Client: The target is a DUF3836 domain-containing protein from Bacteroidaceae, and the binder is a nanobody. It covers one face of a set of strands, greasy and aromatic in the middle with charged side chains around it. Here are the starting sequences, each numbered straight along the chain rather than by an antibody scheme.
Target: MKATNLFKALAFSVLTLVSALNTEAKAQDNFITNDEVKNNLVVSRTIYKLDGNYLHNHIRYEFAYDEQNRLICKTANKWDGTSDKWEPYFQMTYRYEAGEIIMNYARWNESNHSYSKDMQQSVYALDEDNTPVVCQTVDKTVSMAEHK
Starting binder: QVQLQESGGGLVQPGGSLRLSCAASGLTSRIATMGWFRQAPGKEREFVAMIHWKVGTTDYADSVKGRFTISRDNGKNTVYLQMDSLKPEDTAVYYCAALRNPLLAPHDEFEYSSWGQGTQVTVSS

The predicted pose of the binder on its target:
Amino acid sequence: MKATNLFKALAFSVLTLVSALNTEAKAQDNFITNDEVKNNLVVSRTIYKLDGNYLHNHIRYEFAYDEQNRLICKTANKWDGTSDKWEPYFQMTYRYEAGEIIMNYARWNESNHSYSKDMQQSVYALDEDNTPVVCQTVDKTVSMAEHK
Amino acid sequence: QVQLQESGGGLVQPGGSLRLSCAASGLTSRIATMGWFRQAPGKEREFVAMIHWKVGTTDYADSVKGRFTISRDNGKNTVYLQMDSLKPEDTAVYYCAALRNPLLAPHDEFEYSSWGQGTQVTVSS
Repeated sequence: MKATNLFKALAFSVLTLVSALNTEAKAQDNFITNDEVKNNLVVSRTIYKLDGNYLHNHIRYEFAYDEQNRLICKTANKWDGTSDKWEPYFQMTYRYEAGEIIMNYARWNESNHSYSKDMQQSVYALDEDNTPVVCQTVDKTVSMAEHK
Repeated sequence: QVQLQESGGGLVQPGGSLRLSCAASGLTSRIATMGWFRQAPGKEREFVAMIHWKVGTTDYADSVKGRFTISRDNGKNTVYLQMDSLKPEDTAVYYCAALRNPLLAPHDEFEYSSWGQGTQVTVSS
């Protein structure tokens, strides 16, 4: 990849993922984040819990992108210290349709080994800068905030 | 940045009610979602409730569904957590948090960019 193309890909990916990186860096005092980057995209993120001088596995995210470098899947795994294994936690998927992002969230359901627990859908409209500005009502979780 | 200040915590008997408030200030136009999390002594911080800022869509942890209600004040940058039918296991420090990137998972504490200092809720048996 030429330096100019790499810089453009980094800037686009950095805008989308910089908010996520900055969020995690400021959220927790006792956690350490390590990112795996391929083609200027974060493809994996591991969060470690710091206990004195020791790092313990905590949460790992895996990211998948479409050919336009837009996020289409975020898979979270949580460390189970009893079994010394990464266990499925939740998954988010993203579809991009005619100025909208359709986001689906689901928790892992151990009973049927699928992402089918606590499901929620969110639909965002995008402005001319591809910034999500409106969240439409989701079918199963619509609620009315009470006026005060 | 967004600054968050929780209030309304206290001591309450089992079966009682409390209403927590979270006042947001600073760059509040960039809030996509507000969330409540809690941390009991010796436990990890856990998701309690979330509300999408504009459309008001909500979700709750299974342990509080039907007992807790998250809401916001229209025209003000304040979020509330109404906690009814409180149980001793609800004893925790409750944290308000703000999520700026709507593409992130609102149930995941590591996605939130701004956090309040927390308010203690104690349900004595």
What holds the two together at the outset?

Consultant: Mostly the binder's CDR3. Its Leu103 sits on the target's Tyr94, Ile101 and Pro132, and its backbone hydrogen-bonds to Tyr94. Ala105 rests on Phe90 and Met92. Asp108 hydrogen-bonds to Tyr61, Phe110 packs against Phe31, Ile47, His58 and Ile59, and Glu111 forms a salt bridge with Lys74. Everything here, poses and rankings alike, is predicted from structure modelling; none of it has been measured.

Client: Take the first mutant: methionine in place of Leu103, in CDR3.

Consultant: The edit is predicted to be neutral, so the template stays as it is. Met103 keeps the backbone hydrogen bond to the target's Tyr94 and still packs on Tyr94 and Ile101, trading Pro132 for Tyr96. One flexible, greasy side chain probably does much the same job here as another.

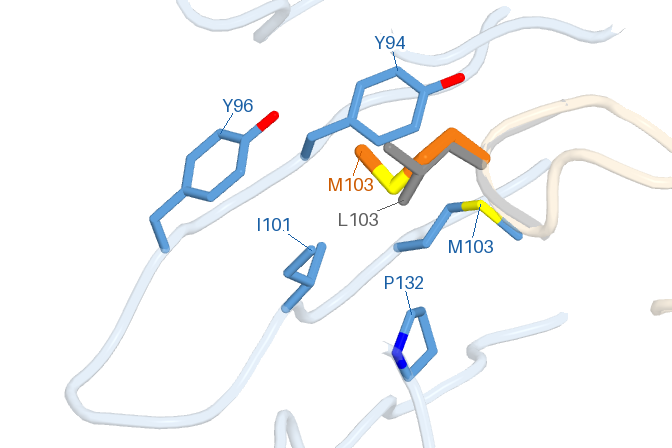
Methionine in place of Leu103, with the old side chain gray, the new one orange and target residues including Tyr94, Ile101 and Pro132 blue. In every panel, a dashed line is a polar contact in that particular model; the text counts only contacts that most of the models share.

Client: Next, three edits in CDR2: phenylalanine in place of Ile51, valine in place of Gly56 and tyrosine in place of Asp59.

Consultant: This mutant scores about level with the template, which is kept. Residues 51 and 56 have no steady target contact before or after. Asp59 only grazes the target's Gln120, whereas Tyr59 packs on Gln120 and Asp139. The pose shifts too: binder His107 gains a hydrogen bond to Gln120, and Asp108 a salt bridge with Lys74. The contacts don't show why these additions bring no predicted gain.

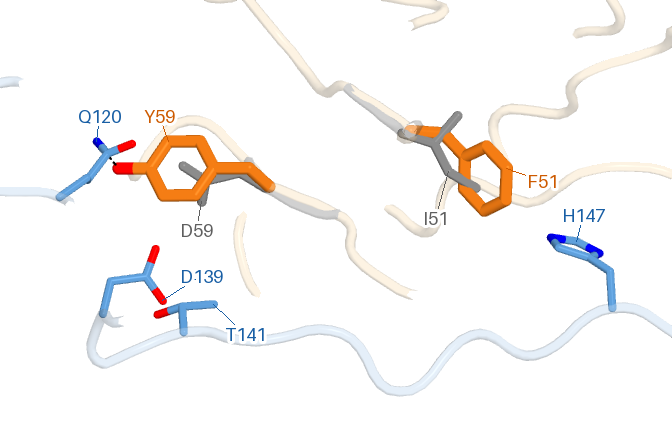
Tyrosine in place of Asp59 and phenylalanine in place of Ile51, with the old binder laid onto the new pose and target residues Gln120, Asp139, Thr141 and His147.

Client: What about a CDR3 mutant with tyrosine in place of Asn101, valine in place of Leu103 and arginine in place of Phe110?

Consultant: It scores below the template, which stays. Asn101 has no steady contact to lose, but Leu103 and Phe110 both pack on the target, and the model no longer places the mutant with confidence. Arginine brings a positive charge to the greasy patch of Phe31, Ile47 and Ile59, a likely problem, though the three edits can't be separated.

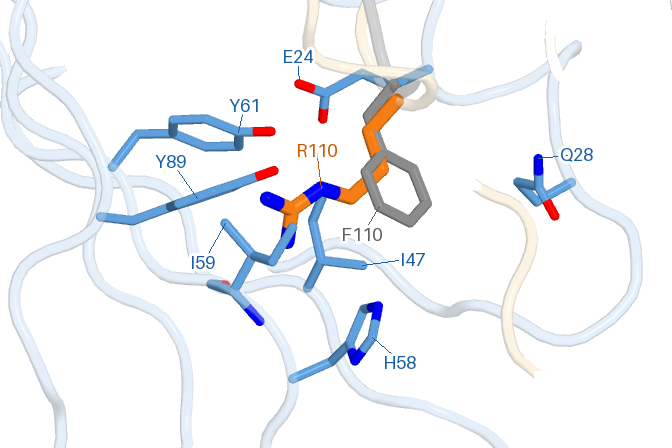
Arginine in place of Phe110, laid onto the earlier design's pose, with target residues including Ile47, His58, Ile59 and Tyr61.

Client: And tyrosine in place of Val55 in CDR2, with aspartate in place of Asn101 and valine in place of Phe110 in CDR3?

Consultant: The predicted effect is strongly negative, and the template doesn't change. Val55 makes only slight contact with the target's Cys135 and Gln136, and Asn101 none that lasts. Phe110 is the one with substantial packing. Valine is smaller and not aromatic, so it probably covers less of that patch, but the blame may be shared. No dependable pose emerges.

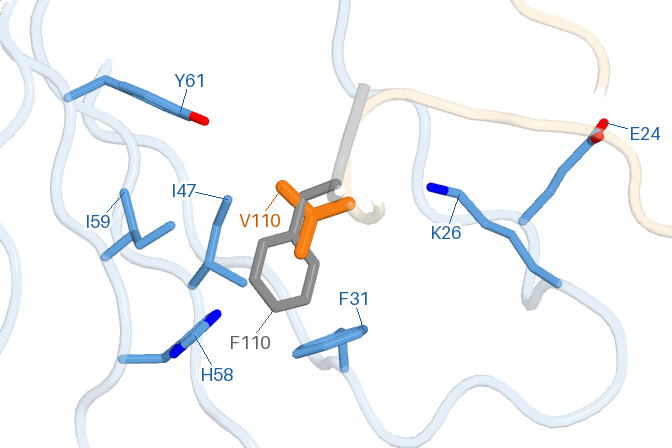
Valine in place of Phe110, with target residues including Phe31, Ile47, His58 and Ile59.

Client: The next mutant has threonine in place of His52 in CDR2, plus tyrosine in place of Leu104 and asparagine in place of Tyr112 in CDR3.

Consultant: It is predicted to be highly deleterious, so the template carries on. Yet the residues replaced do little: His52 lightly touches the target's Gln120 and Cys135, Leu104 lightly touches Lys74 and Met92, and Tyr112 has no steady contact. With the mutant's pose uncertain, the contacts can't explain so large a drop.

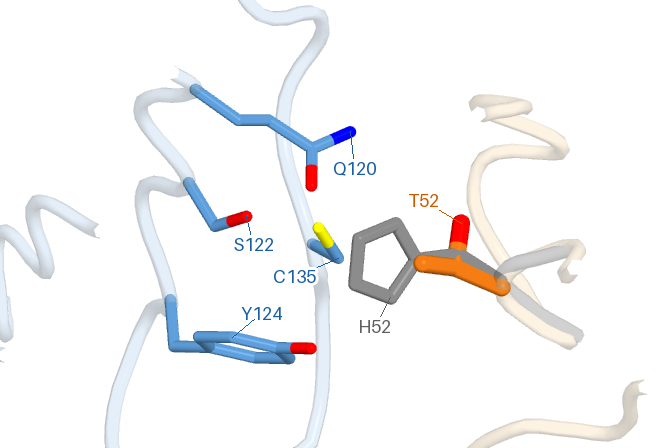
Threonine in place of His52, laid onto the earlier design's pose, with target residues Gln120, Ser122, Tyr124 and Cys135.

Client: Now a single edit in CDR3: glycine in place of Leu104.

Consultant: This one is predicted to boost binding, and it becomes the new template. Leu104 has only slight contact with the target's Lys74 and Met92; Gly104 has only slight contact with Met92 and Met103. The pose shifts, and neighboring Leu103 gives up its packing on Pro132. The gain may come from removing bulk that contributes little and letting the loop settle differently.

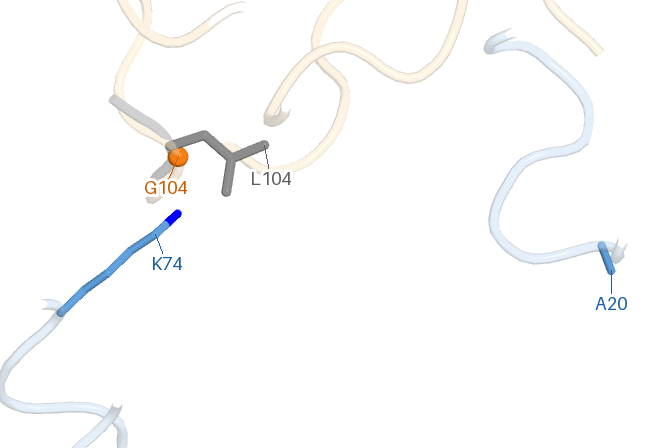
Glycine in place of Leu104, with target residues Ala20 and Lys74.

Client: On that template, asparagine in place of Asp108, also in CDR3?

Consultant: The edit is predicted to diminish binding severely, and the glycine template remains. Asp108 hydrogen-bonds to the target's Tyr61 and packs on Tyr61 and Phe90. Asparagine is nearly the same size and still polar, so the missing negative charge is the likelier cause, with Lys74 close by. The mutant has no trustworthy pose to compare.

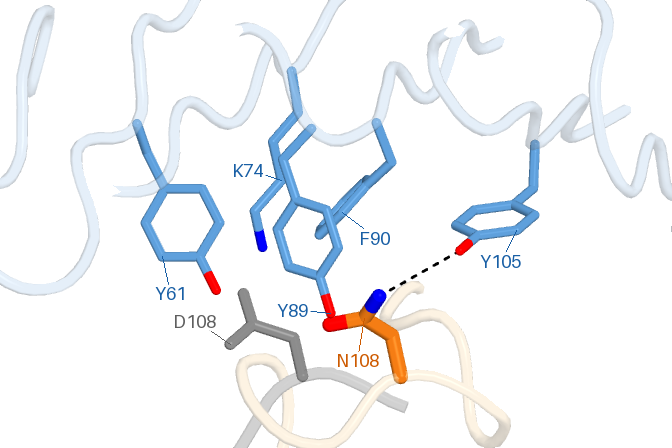
Asparagine in place of Asp108, with target residues including Tyr61, Lys74 and Phe90.

Client: Then a mutant with tyrosine in place of His52 in CDR2, and glutamate in place of Ala105 and phenylalanine in place of His107 in CDR3.

Consultant: It scores above the template and replaces it. Tyr52 packs on the target's Val134, as His52 does. Glu105 keeps Met92 and Tyr105 but drops Phe90, and Phe107 grazes Gln120. As the pose shifts, binder Arg45 pairs with Asp29, Asp108 with Lys74, and Leu103 regains Pro132, while Val55 leaves Val134 and Pro102 leaves Tyr124. Tyrosine's larger aromatic ring may suit Val134 better, but the gain belongs to the trio.

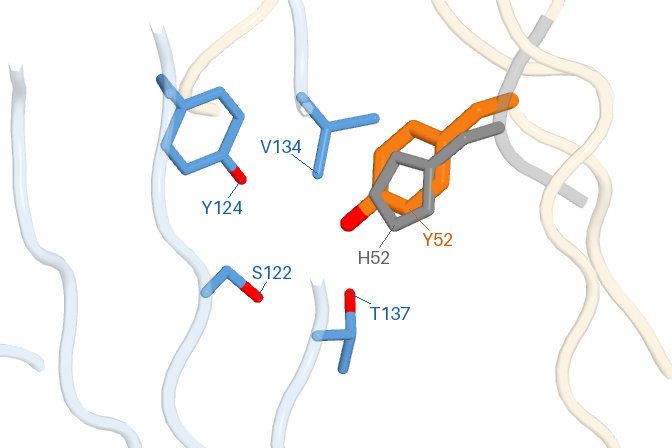
Tyrosine in place of His52, with target residues Ser122, Tyr124, Val134 and Thr137.

Client: From there, threonine in place of Lys54 in CDR2, with tyrosine in place of Leu103 and glycine in place of Phe107 in CDR3?

Consultant: Strongly deleterious, by prediction; the template stands. Lys54 forms a salt bridge with the target's Asp127 and packs on Val133. Leu103 has its backbone bond to Tyr94 and packs on Ile101, Tyr124 and Pro132, while Phe107 only brushes Gln120. Threonine can't supply the positive charge facing Asp127, which may be part of the loss. The model finds no convincing pose.

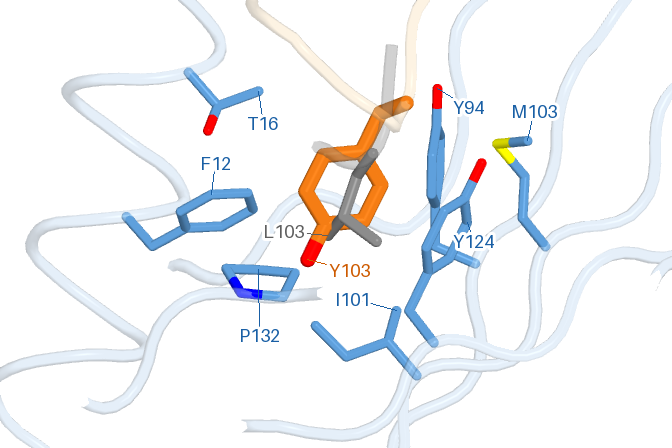
Tyrosine in place of Leu103, with target residues including Tyr94, Ile101, Tyr124 and Pro132.

Client: Suppose the edits are glutamine in place of Lys54, phenylalanine in place of Leu103 and asparagine in place of Asp108.

Consultant: This mutant falls far below the template, which is retained. The edits touch the Lys54 salt bridge to the target's Asp127, Leu103's packing, and Asp108, which now pairs with Lys74 as well as hydrogen-bonding to Tyr61. Asparagine at 108 is already strongly unfavorable alone in an earlier template, so losing that charge probably weighs heavily here. What the other two add is unclear.

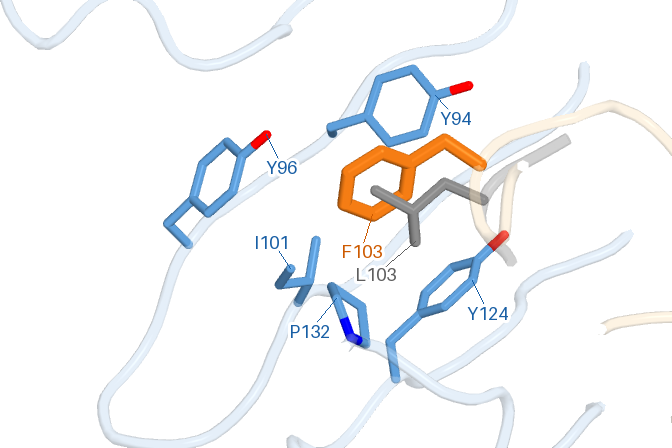
Phenylalanine in place of Leu103, with target residues including Tyr94, Ile101, Tyr124 and Pro132.

Client: What does tyrosine in place of Glu111, near the end of CDR3, do?

Consultant: By itself it is predicted to be severely deleterious, so the template is unchanged. Glu111 forms a salt bridge with the target's Lys74. Tyrosine has no negative charge to offer that lysine, which is the probable reason, and the modelled complex loses its confident pose.

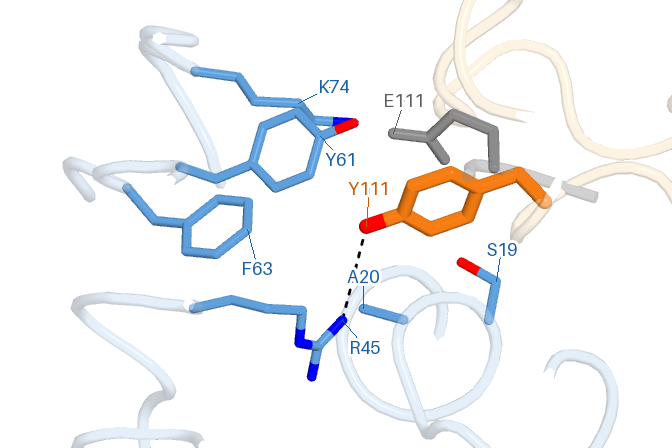
Tyrosine in place of Glu111, with target residues including Arg45, Tyr61 and Lys74.

Client: And serine in place of Asp59 in CDR2, with isoleucine in place of Asp108 and leucine in place of Phe110 in CDR3?

Consultant: The predicted effect is sharply negative, and the template holds. Asp59 only skims the target's Gln120. Asp108 bonds to Tyr61 and Lys74, and Phe110 packs on Phe31, Ile47, His58, Ile59 and now Tyr61. Isoleucine can neither pair with Lys74 nor hydrogen-bond through its side chain, a likely contributor. Leucine's share stays unknown, as the mutant has no reliable pose.

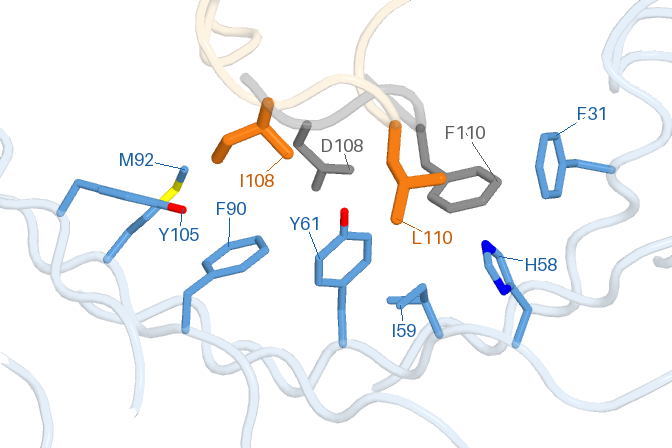
Leucine in place of Phe110 and isoleucine in place of Asp108, with target residues including Phe31, Ile59, Tyr61 and Phe90.

Client: Next, valine in place of Tyr52 in CDR2, and tyrosine in place of both Phe110 and Glu111 in CDR3.

Consultant: Binding is predicted to suffer badly, and the template is kept. Tyr52 packs on the target's Val134, Phe110 on the patch around Phe31 and Ile59, and Glu111 pairs with Lys74. Tyrosine at 111 already fails alone in this same template, so the lost charge is probably enough. The mutant therefore says little about 52 or 110.

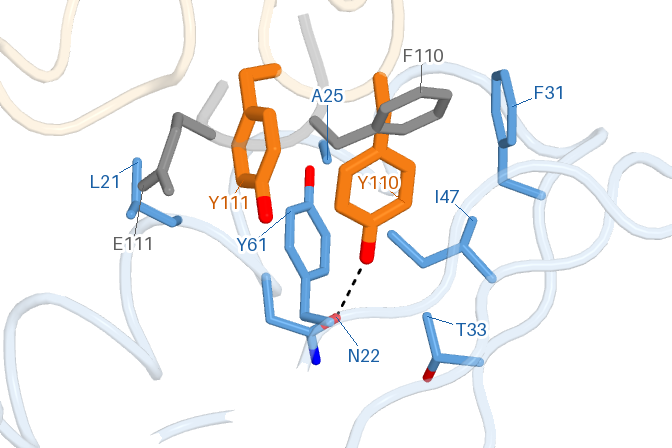
Tyrosine in place of Phe110 and of Glu111, with target residues including Phe31, Ile47 and Tyr61.

Client: Now serine in place of Arg30 in CDR1, with isoleucine in place of Leu103 and aspartate in place of Glu111 in CDR3.

Consultant: This combination is predicted to be beneficial and becomes the template. Residue 30 has no steady contact either way. Ile103 keeps the backbone hydrogen bond to the target's Tyr94 and packs on Tyr94, Tyr124 and Pro132, giving up Ile101. Asp111 preserves the salt bridge with Lys74, presumably because the negative charge remains. Binder Tyr95 and Gly116 lose contacts with Gln28, so the contacts don't reveal where the gain comes from.

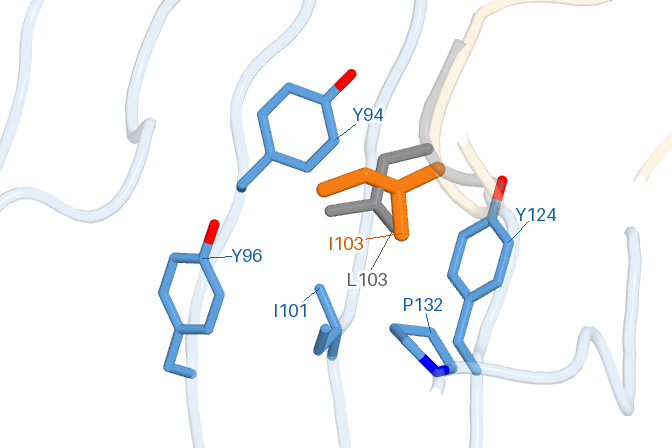
Isoleucine in place of Leu103, with target residues including Tyr94, Ile101, Tyr124 and Pro132.

Client: Arginine in place of Trp53, in CDR2?

Consultant: Predicted to be neutral, and not carried forward. Neither side chain has a steady contact with the target, which fits the flat result.

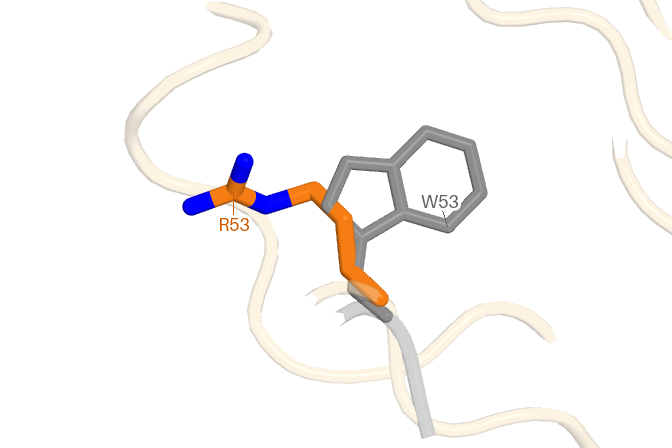
Arginine in place of Trp53, with no target residue close enough to be drawn.

Client: What of aspartate in place of Thr57 in CDR2, with arginine in place of Leu99 and aspartate in place of Asn101 in CDR3?

Consultant: The mutant scores below the template, which stays. None of the three positions touches the target steadily, before or after. The damage appears elsewhere: in a shifted pose, Ile103 loses its backbone hydrogen bond to the target's Tyr94 and Phe110 loses Tyr61, though Ile103 picks up Ile101. Three changes of charge may disturb the binder indirectly, but the contacts don't settle it.

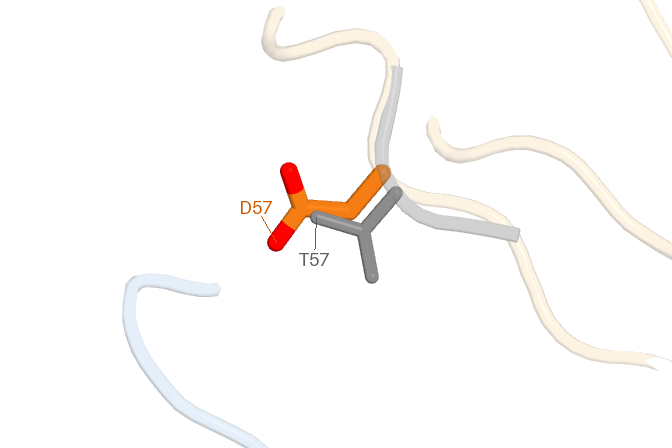
Aspartate in place of Thr57, with no target residue close enough to be drawn.

Client: And isoleucine in place of Lys54, histidine in place of Phe107 and asparagine in place of Asp108?

Consultant: It is predicted to be strongly deleterious, leaving the template in place. Lys54 pairs with the target's Asp127, Phe107 packs on Gln120, and Asp108 engages Tyr61, Phe90 and Lys74. Losing the charge at 108 is again the likeliest reason, given how asparagine fares there alone. No firm pose is left to show what the other edits do.

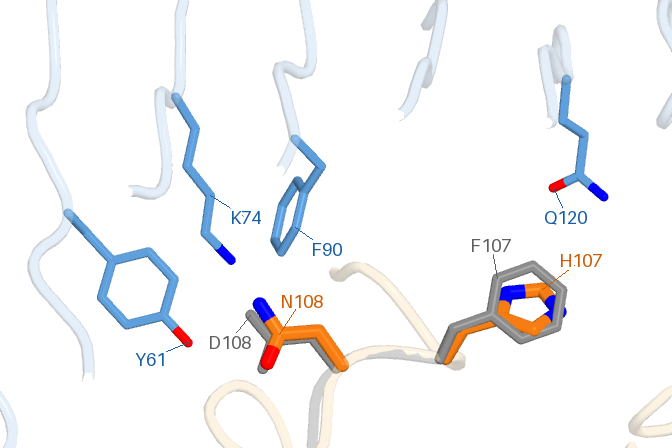
Asparagine in place of Asp108 and histidine in place of Phe107, laid onto the earlier design's pose, with target residues Tyr61, Lys74, Phe90 and Gln120.

Client: Which design ends up best, and how does it differ from the start?

Consultant: The template from the Ser30, Ile103 and Asp111 mutant, which also carries Tyr52, Gly104, Glu105 and Phe107. It is predicted to score far above the starting design, with a confident modelled interface.
Best binder: QVQLQESGGGLVQPGGSLRLSCAASGLTSSIATMGWFRQAPGKEREFVAMIYWKVGTTDYADSVKGRFTISRDNGKNTVYLQMDSLKPEDTAVYYCAALRNPIGEPFDEFDYSSWGQGTQVTVSS

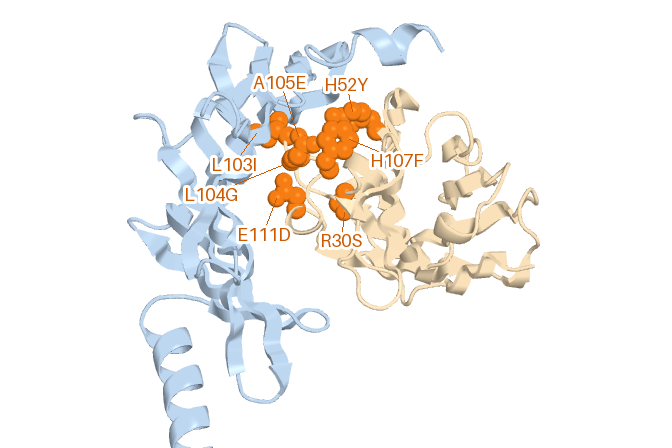
The whole final complex, with the target pale blue, the binder pale orange and the side chains that differ from the start shown as orange spheres.

Client: So what does this target want from a binder?

Consultant: The predictions favor a CDR3 that matches a greasy, aromatic surface with a positive charge beside it. Negative charge at 108 and 111 has the clearest support: asparagine at 108 and tyrosine at 111 each fail alone, while aspartate at 111 keeps the bridge to the target's Lys74 within a successful trio.

Position 103 calls for a greasy side chain of moderate size, with its backbone bonded to Tyr94. Methionine is neutral and isoleucine belongs to a gain; valine, tyrosine and phenylalanine appear only in failing groups, so their own effects are uncertain. Phenylalanine at 110 looks worth keeping over Phe31, Ile47, His58 and Ile59, since arginine, valine, leucine and tyrosine all appear in losing mutants, though never alone. At 104, glycine helps by itself, and bulk there seems unwise.

In CDR2, a lysine at 54 facing Asp127 is a sensible choice, although its replacements are tested only alongside other edits. Tyrosine at 52, glutamate at 105 and phenylalanine at 107 are favored as a set. Position 53 tolerates change, but a lack of contact isn't a license to edit freely: the mutant altering 57, 99 and 101 together still loses ground. Above all, avoid removing the negative charges that face Lys74.